# A nanobody against the Toprim domain of DNA topoisomerase 1

The starting design is a 116-residue nanobody that lays a framework face and its binding loops across the Toprim domain of Streptomyces coelicolor DNA topoisomerase 1. Nothing here is measured in a lab: structures and outcomes alike are computed.

Target sequence: RRLVIVESPAKAKTIKGYLGPGYVVEASVGHIRDLPSGAAEVPEKYTGEVRRLGVDVEHDFQPIYVVNADKKSQVKKLKDLLKESDELFLATDEDREGEAIAWHLQEVLKPKIPVKRMVFHEIT

Starting binder: QLQLVESGGGLVQAGGSLRLSCTASGSPEIMGWFRQGPGKEREFVAYIRVRTGKTYYADSVKGRFTISRDNAKNTLYLQMNSLKSEDTAVYYCAAIEDGPIGASVWGKGTRVTVSS

Predicted complex (target, then binder):
């Protein structure tokens, strides 16, 4: 089974029609991570001022990305689908935003199966 | 590629003011200022989230320094007021692009010297 993740539900519907059987197509619904809204969203390993700031100012100004609260159920769905899959395809757009979404997906999902990019240009 | 160019450093008397600038060549999500004083580790000063304009400050500069950004010029500013000798440092502009490289980018720095 091959899992295909796209940015949006509309794109998922379109691509599902092209790929046929053997593919499961699901949407990430845009960006699944962002900087925390407040200290409560910051992972517990971060303490003190770094927790207040939401950026790791002690380690090369690295952002602390957290899963958006409204995306947690979708992340769980994607993780469950991934467990039953033999290959993962990241079918986000080939621009900077699409590359960032693909990166965030890989960081959150931590796939242990082969991961490939799949690019669809001008799907109308 | 994101590149950062700082300016505005110099010599200023204690109690005085100075404005630093940092021009970005790309589209950062977060921009900020750090500083490194003589014999000290680099420390956080302030940052701004580009999309929202929300600002954050280190306690040591809160109320004296103001971070701001001109979106049309893609330029970050640090207005430093009521300067103290302990503010003497090389000030670095830093920026984060969304994406995989863990993409903090740093300028070369601009020196600020506060004389008593």
């Amino acid at each position: 089974r091959r899992l295909v993740i796209v940015e949006s539900p509309a794109k998922a519907k379109t691509i599902k029609g092209y790929l046929g059987p053997g593919y499961v197509v699901e949407a990430s619904v845009g960006h699944i991570r962002d900087l925390p809204s407040g200290a409560a969203e910051v992972p517990e390993k971060y303490t003190g001022e770094v927790r207040r700031l939401g950026v790791d100012v002690e380690h090369d100004f690295q952002p602390i990305y957290v899963v958006n609260a409204d995306k947690k159920s979708q992340v769980k769905k994607l993780k469950d689908l991934l467990k039953e899959s033999d290959e993962l395809f990241l079918a986000t757009d080939e621009d900077r935003e699409g590359e960032a979404i693909a990166w965030h997906l890989q960081e959150v999902l931590k796939p242990k199966i082969p991961v490939k990019r799949m690019v669809f240009h001008e799907i109308t | 590629q994101l590149q950062l160019v700082e300016s505005g450093g110099g010599l200023v008397q204690a109690g005085g003011s100075l404005r630093l600038s940092c021009t970005a060549s790309g589209s950062p999500e977060i921009m900020g200022w750090f500083r490194q004083g003589p014999g000290k580790e680099r420390e956080f000063v302030a940052y701004i989230r580009v999309r929202t304009g929300k600002t954050y400050y280190a306690d040591s500069v809160k109320g004296r320094f103001t971070i701001s950004r001109d979106n049309a010029k893609n330029t970050l500013y640090l207005q430093m007021n009521s300067l103290k000798s302990e503010d003497t440092a090389v000030y670095y502009c830093a920026a984060i692009e969304d994406g995989p490289i863990g993409a903090s980018v740093w300028g070369k720095g601009t020196r600020v010297t506060v004389s008593s």

Numbering is sequential along each chain, with no antibody scheme. Binder F34, F44 and Y47 cover a hydrophobic patch formed by target L53, V55, V57 and F61. Binder R49 and R51 form salt bridges with target D34, while CDR3, the third binding loop, runs from the target's helical R96, W103 and H104 to its loop around D60.

## The F61 patch and its edges

The first mutant swaps I to F at position 96 and G to V at position 99. According to the prediction, this makes the binder worse at holding the target. Binder I96 originally rests on target F61 and P63, and G99 grazes target Y65, A100 and W103. The mutant cannot be placed reliably, so crowding at either position is only a guess. Neither swap is kept.

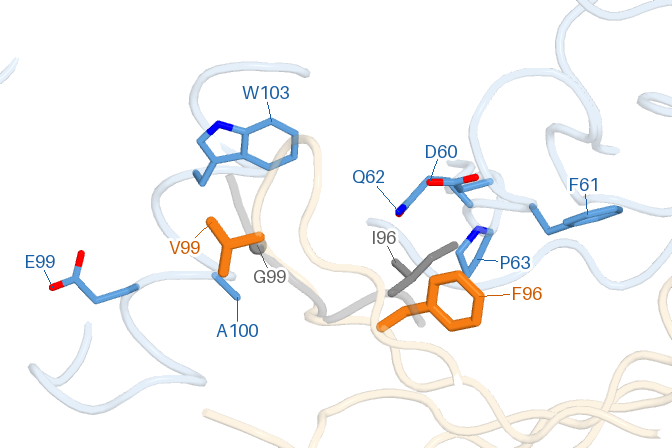
I to F at 96 and G to V at 99 near target F61, P63 and W103, with old side chains gray, new ones orange and target residues blue. The close-ups each come from a single predicted structure, whose polar contacts are dashed; the text goes by what most predictions agree on, which may be fewer bonds.

Next come Y to I at position 47 and G to H at position 102. The predicted affinity roughly equals that of the starting design, which stays in place. Isoleucine still touches target L53 and F61, but gives up the tyrosine's contact with target V55 and its hydrogen bond to the L53 backbone. The histidine adds a hydrogen bond to target D34 and packing against L35, P63 and Y65. The binder shifts and loses CDR3 contacts with target R96, W103 and H104, so gains and losses may cancel.

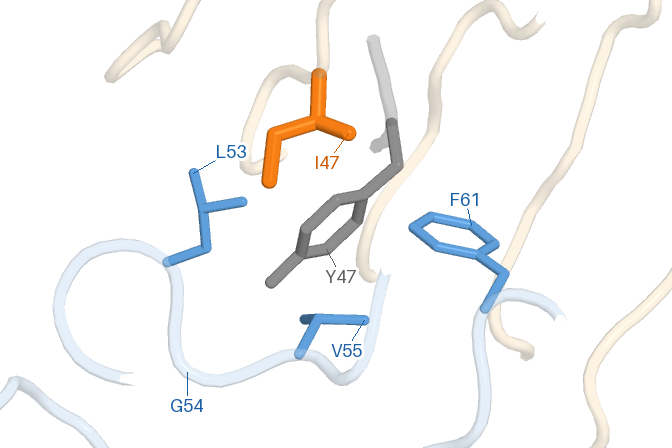
Y to I at 47, beside target L53, V55 and F61.

Swapping S to Y at position 104 is expected to lower affinity for the target. The serine hydrogen bonds to target D60 and Q62 and sits against F61. No dependable pose emerges with tyrosine, whose ring may be too large for this spot, and serine stays.

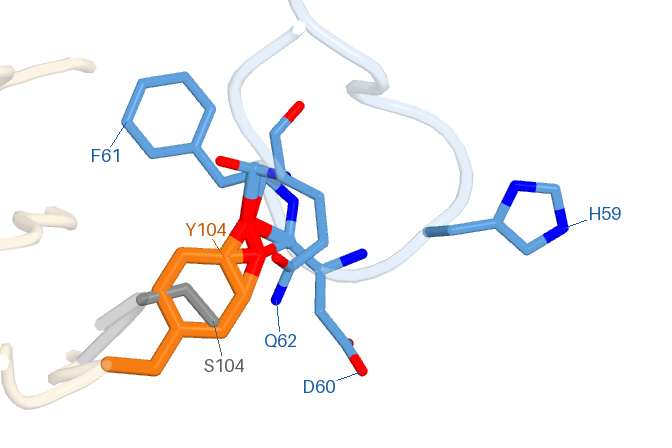
S to Y at 104, beside target D60, F61 and Q62.

## The rim around D34 and Y65

Now take R to Q at position 49 with I to Y at position 101. The predicted consequence is greatly strengthened binding. Glutamine keeps the contact with target L35 but loses the salt bridge to D34, while tyrosine just brushes target R96, where isoleucine had no consistent partner. Elsewhere, binder E29 gains a hydrogen bond and packing with target Y65, though it also nears the acidic D34. These contacts do not readily explain so large a gain, and neither swap can be credited alone. Both carry forward.

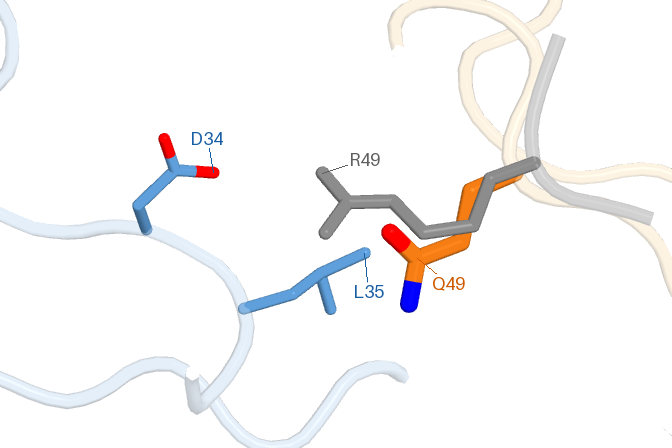
R to Q at 49, beside target D34 and L35.

On that background, E to I at position 29 makes the binder better at holding the target, according to the prediction. Isoleucine cannot form the glutamate's hydrogen bond to target Y65, but it still lies against that residue and puts no negative charge beside target D34. Relief of that repulsion is a plausible reason. Binder K54 also gains a hydrogen bond to the backbone of target S37. This becomes the best design so far.

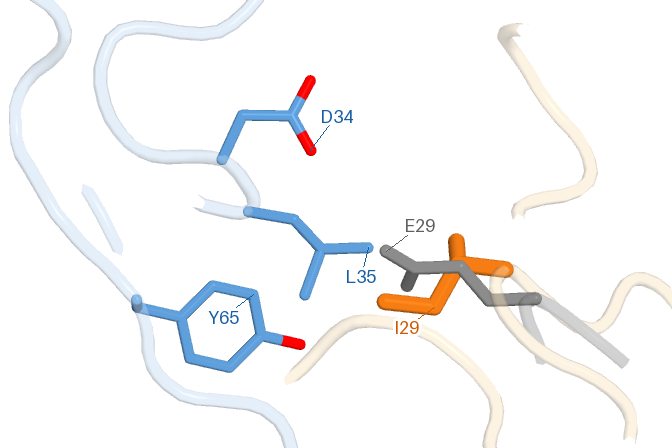
E to I at 29, among target D34, L35 and Y65.

## The helical face and the D60 loop

The next mutant pairs R to L at position 51 with D to W at position 98. Its computed affinity trails far behind the best design so far. Leucine loses the arginine's salt bridge to target D34 and its contact with H31. Tryptophan spreads over target H31, Y65, E97, A100, I101 and H104, retaining a hydrogen bond to H104 but losing the aspartate's bond to Y65. The extra packing may not repay the lost polar pairings. Both swaps are dropped.

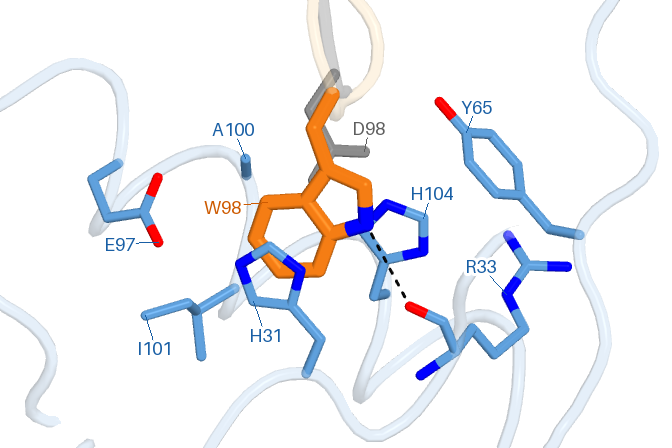
D to W at 98, among target H31, Y65, A100 and H104.

Swapping P to W at position 100 and S to H at position 104 is expected to lower affinity sharply. The proline leans on target W103 and the serine bonds to target D60. Both replacements are bulkier, but without a trustworthy pose the cause stays open. Neither is kept.

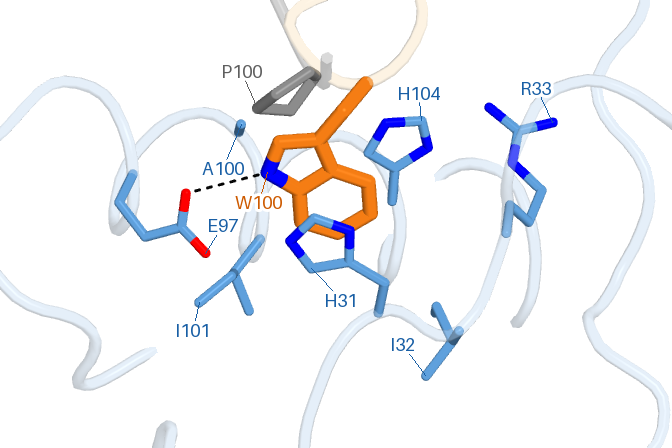
P to W at 100 near target H31, A100 and H104, with the old binder overlaid on the new pose.

Another mutant combines I to V at position 30 with S to N at position 104. The modelled consequence is much weaker binding, so it is set aside. Valine retains target F61 but trades V55 for L35, and asparagine makes the same kinds of contact with target D60 as serine. Binder R51 leaves target H31 and approaches the similarly charged target K71. That may hurt, but the contacts hardly explain the size of the drop.

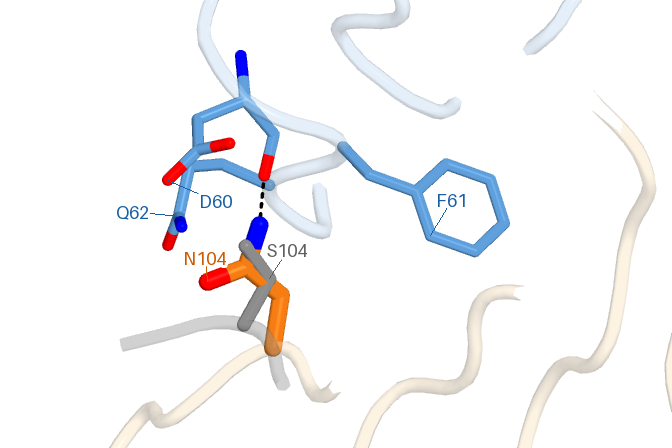
S to N at 104, beside target D60, F61 and Q62.

Then come G to M at position 32 and A to W at position 95. By the prediction, they make the binder far worse at holding the target. Both original residues only skim target F61. Methionine now presses against it, while tryptophan finds no stable partner. Binder I30, F34 and F44 lose their respective contacts with target F61, V57 and L53, suggesting that the bulk disturbs the hydrophobic patch. The small residues stay.

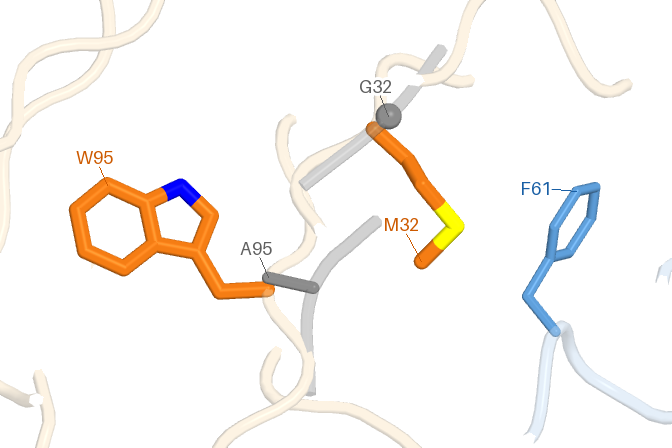
G to M at 32 and A to W at 95, near target F61.

## CDR3 from target R96 to D60

With E to T at position 97 and G to L at position 99, predicted affinity falls far short of the best design so far. Threonine cannot form the glutamate's salt bridge to target R96, and leucine adds bulk where glycine lies close to target Y65, A100, W103 and H104. The pose is uncertain, as it was with valine at 99, which hints at limited room there. Both swaps are discarded.

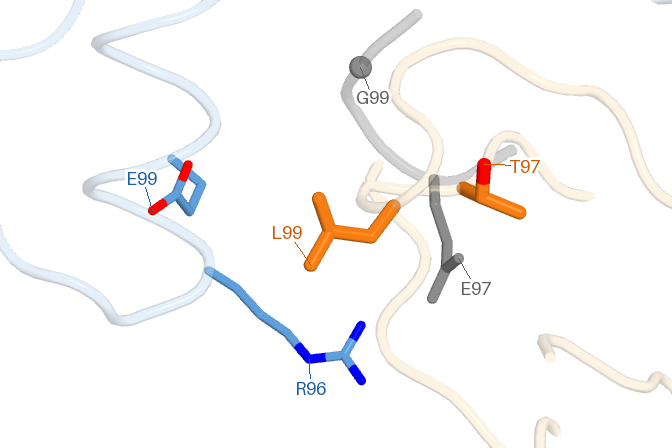
E to T at 97 and G to L at 99 near target R96 and E99, with the old binder overlaid on the new pose.

Swapping I to L at position 29 and E to R at position 97 is expected to raise affinity slightly. Leucine keeps target Y65 and also reaches L35 and P63. Arginine lies against target R96, replacing a salt bridge with neighbouring positive charges. The wider hydrophobic contact may outweigh that cost, though the two effects are not separated. Both swaps carry forward.

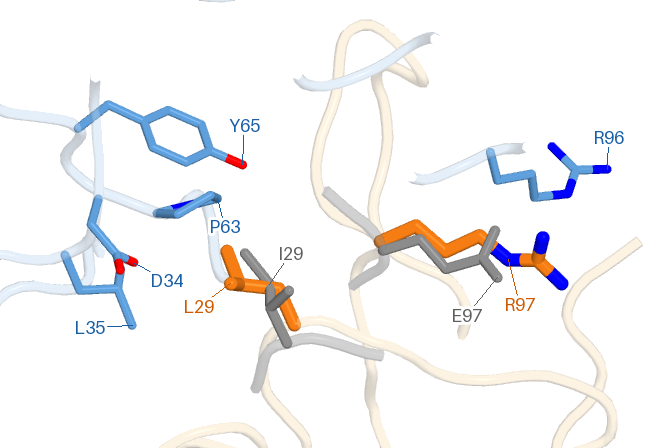
I to L at 29 and E to R at 97, with target L35, P63, Y65 and R96.

For A to E at position 103, the predicted consequence is essentially preserved binding. Alanine only grazes target D60 and Q62, and glutamate only Q62, so this side chain probably contributes little. Alanine is retained.

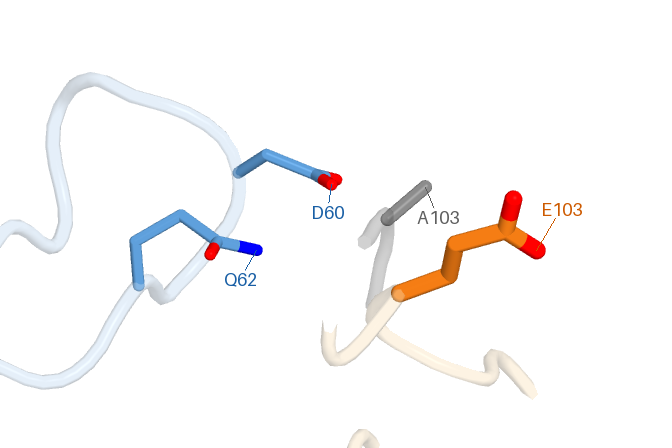
A to E at 103, near target D60 and Q62.

The next pair is L to E at position 29 and D to A at position 98. According to the prediction, the binder becomes far worse at holding the target. Glutamate hydrogen bonds to target Y65, but loses L35 and P63 and returns a negative charge to the vicinity of D34. Alanine touches target R96 but cannot replace the aspartate's hydrogen bonds to target Y65 and H104. Either change could be responsible, and neither is kept.

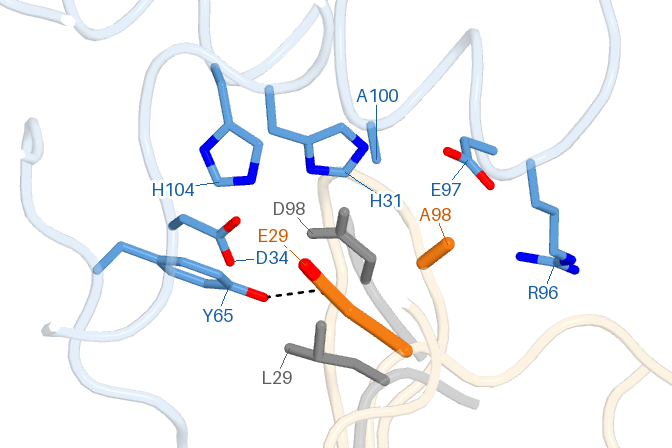
L to E at 29 and D to A at 98, with target D34, Y65, R96 and H104.

The computed affinity conferred by S to K at position 104 trails the best design so far by a wide margin. Lysine forms a salt bridge with target D60, but the serine's hydrogen bonds to that residue disappear. Binder I30 also loses target V55 and F61, and binder F34 loses target V57. The long side chain seems to unsettle the interface despite its complementary charge, so serine stays.

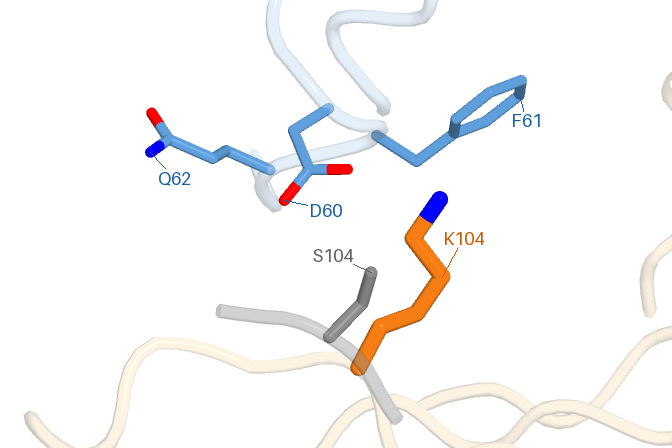
S to K at 104, beside target D60, F61 and Q62.

## The whole interface

The best design overall carries E to L at position 29, R to Q at 49, E to R at 97 and I to Y at 101. It is predicted to bind far better than the start, with a confidently modelled interface.

Final binder: QLQLVESGGGLVQAGGSLRLSCTASGSPLIMGWFRQGPGKEREFVAYIQVRTGKTYYADSVKGRFTISRDNAKNTLYLQMNSLKSEDTAVYYCAAIRDGPYGASVWGKGTRVTVSS

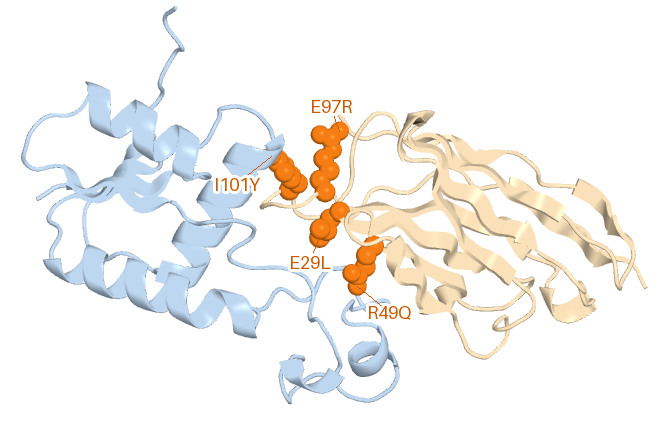
The final complex, with the target pale blue, the binder pale orange and side chains that differ from the start as orange spheres.

The predictions favor hydrophobic and aromatic cover for target L53, V55, V57 and F61, supplied by binder I30, F34, F44 and Y47. Beside that patch, they favor an aliphatic residue at binder position 29, facing target L35, P63 and Y65, over an acid near target D34. Binder Q49 and Y101 are supported as a pair, and R97 only alongside L29.

Polar contacts surround this core in the favored design: binder R51 pairs with target D34, binder D98 with target Y65 and H104, and binder S104 and W106 with target D60. The case for a small hydrogen-bonding residue at binder 104 is the clearest, since tyrosine and lysine each lower predicted affinity on their own.

The main thing to avoid is added bulk where the binder already lies close. Mutants that enlarge binder G32, A95, I96, G99 or P100 all fare worse in the predictions, although each has a second swap that may share the blame.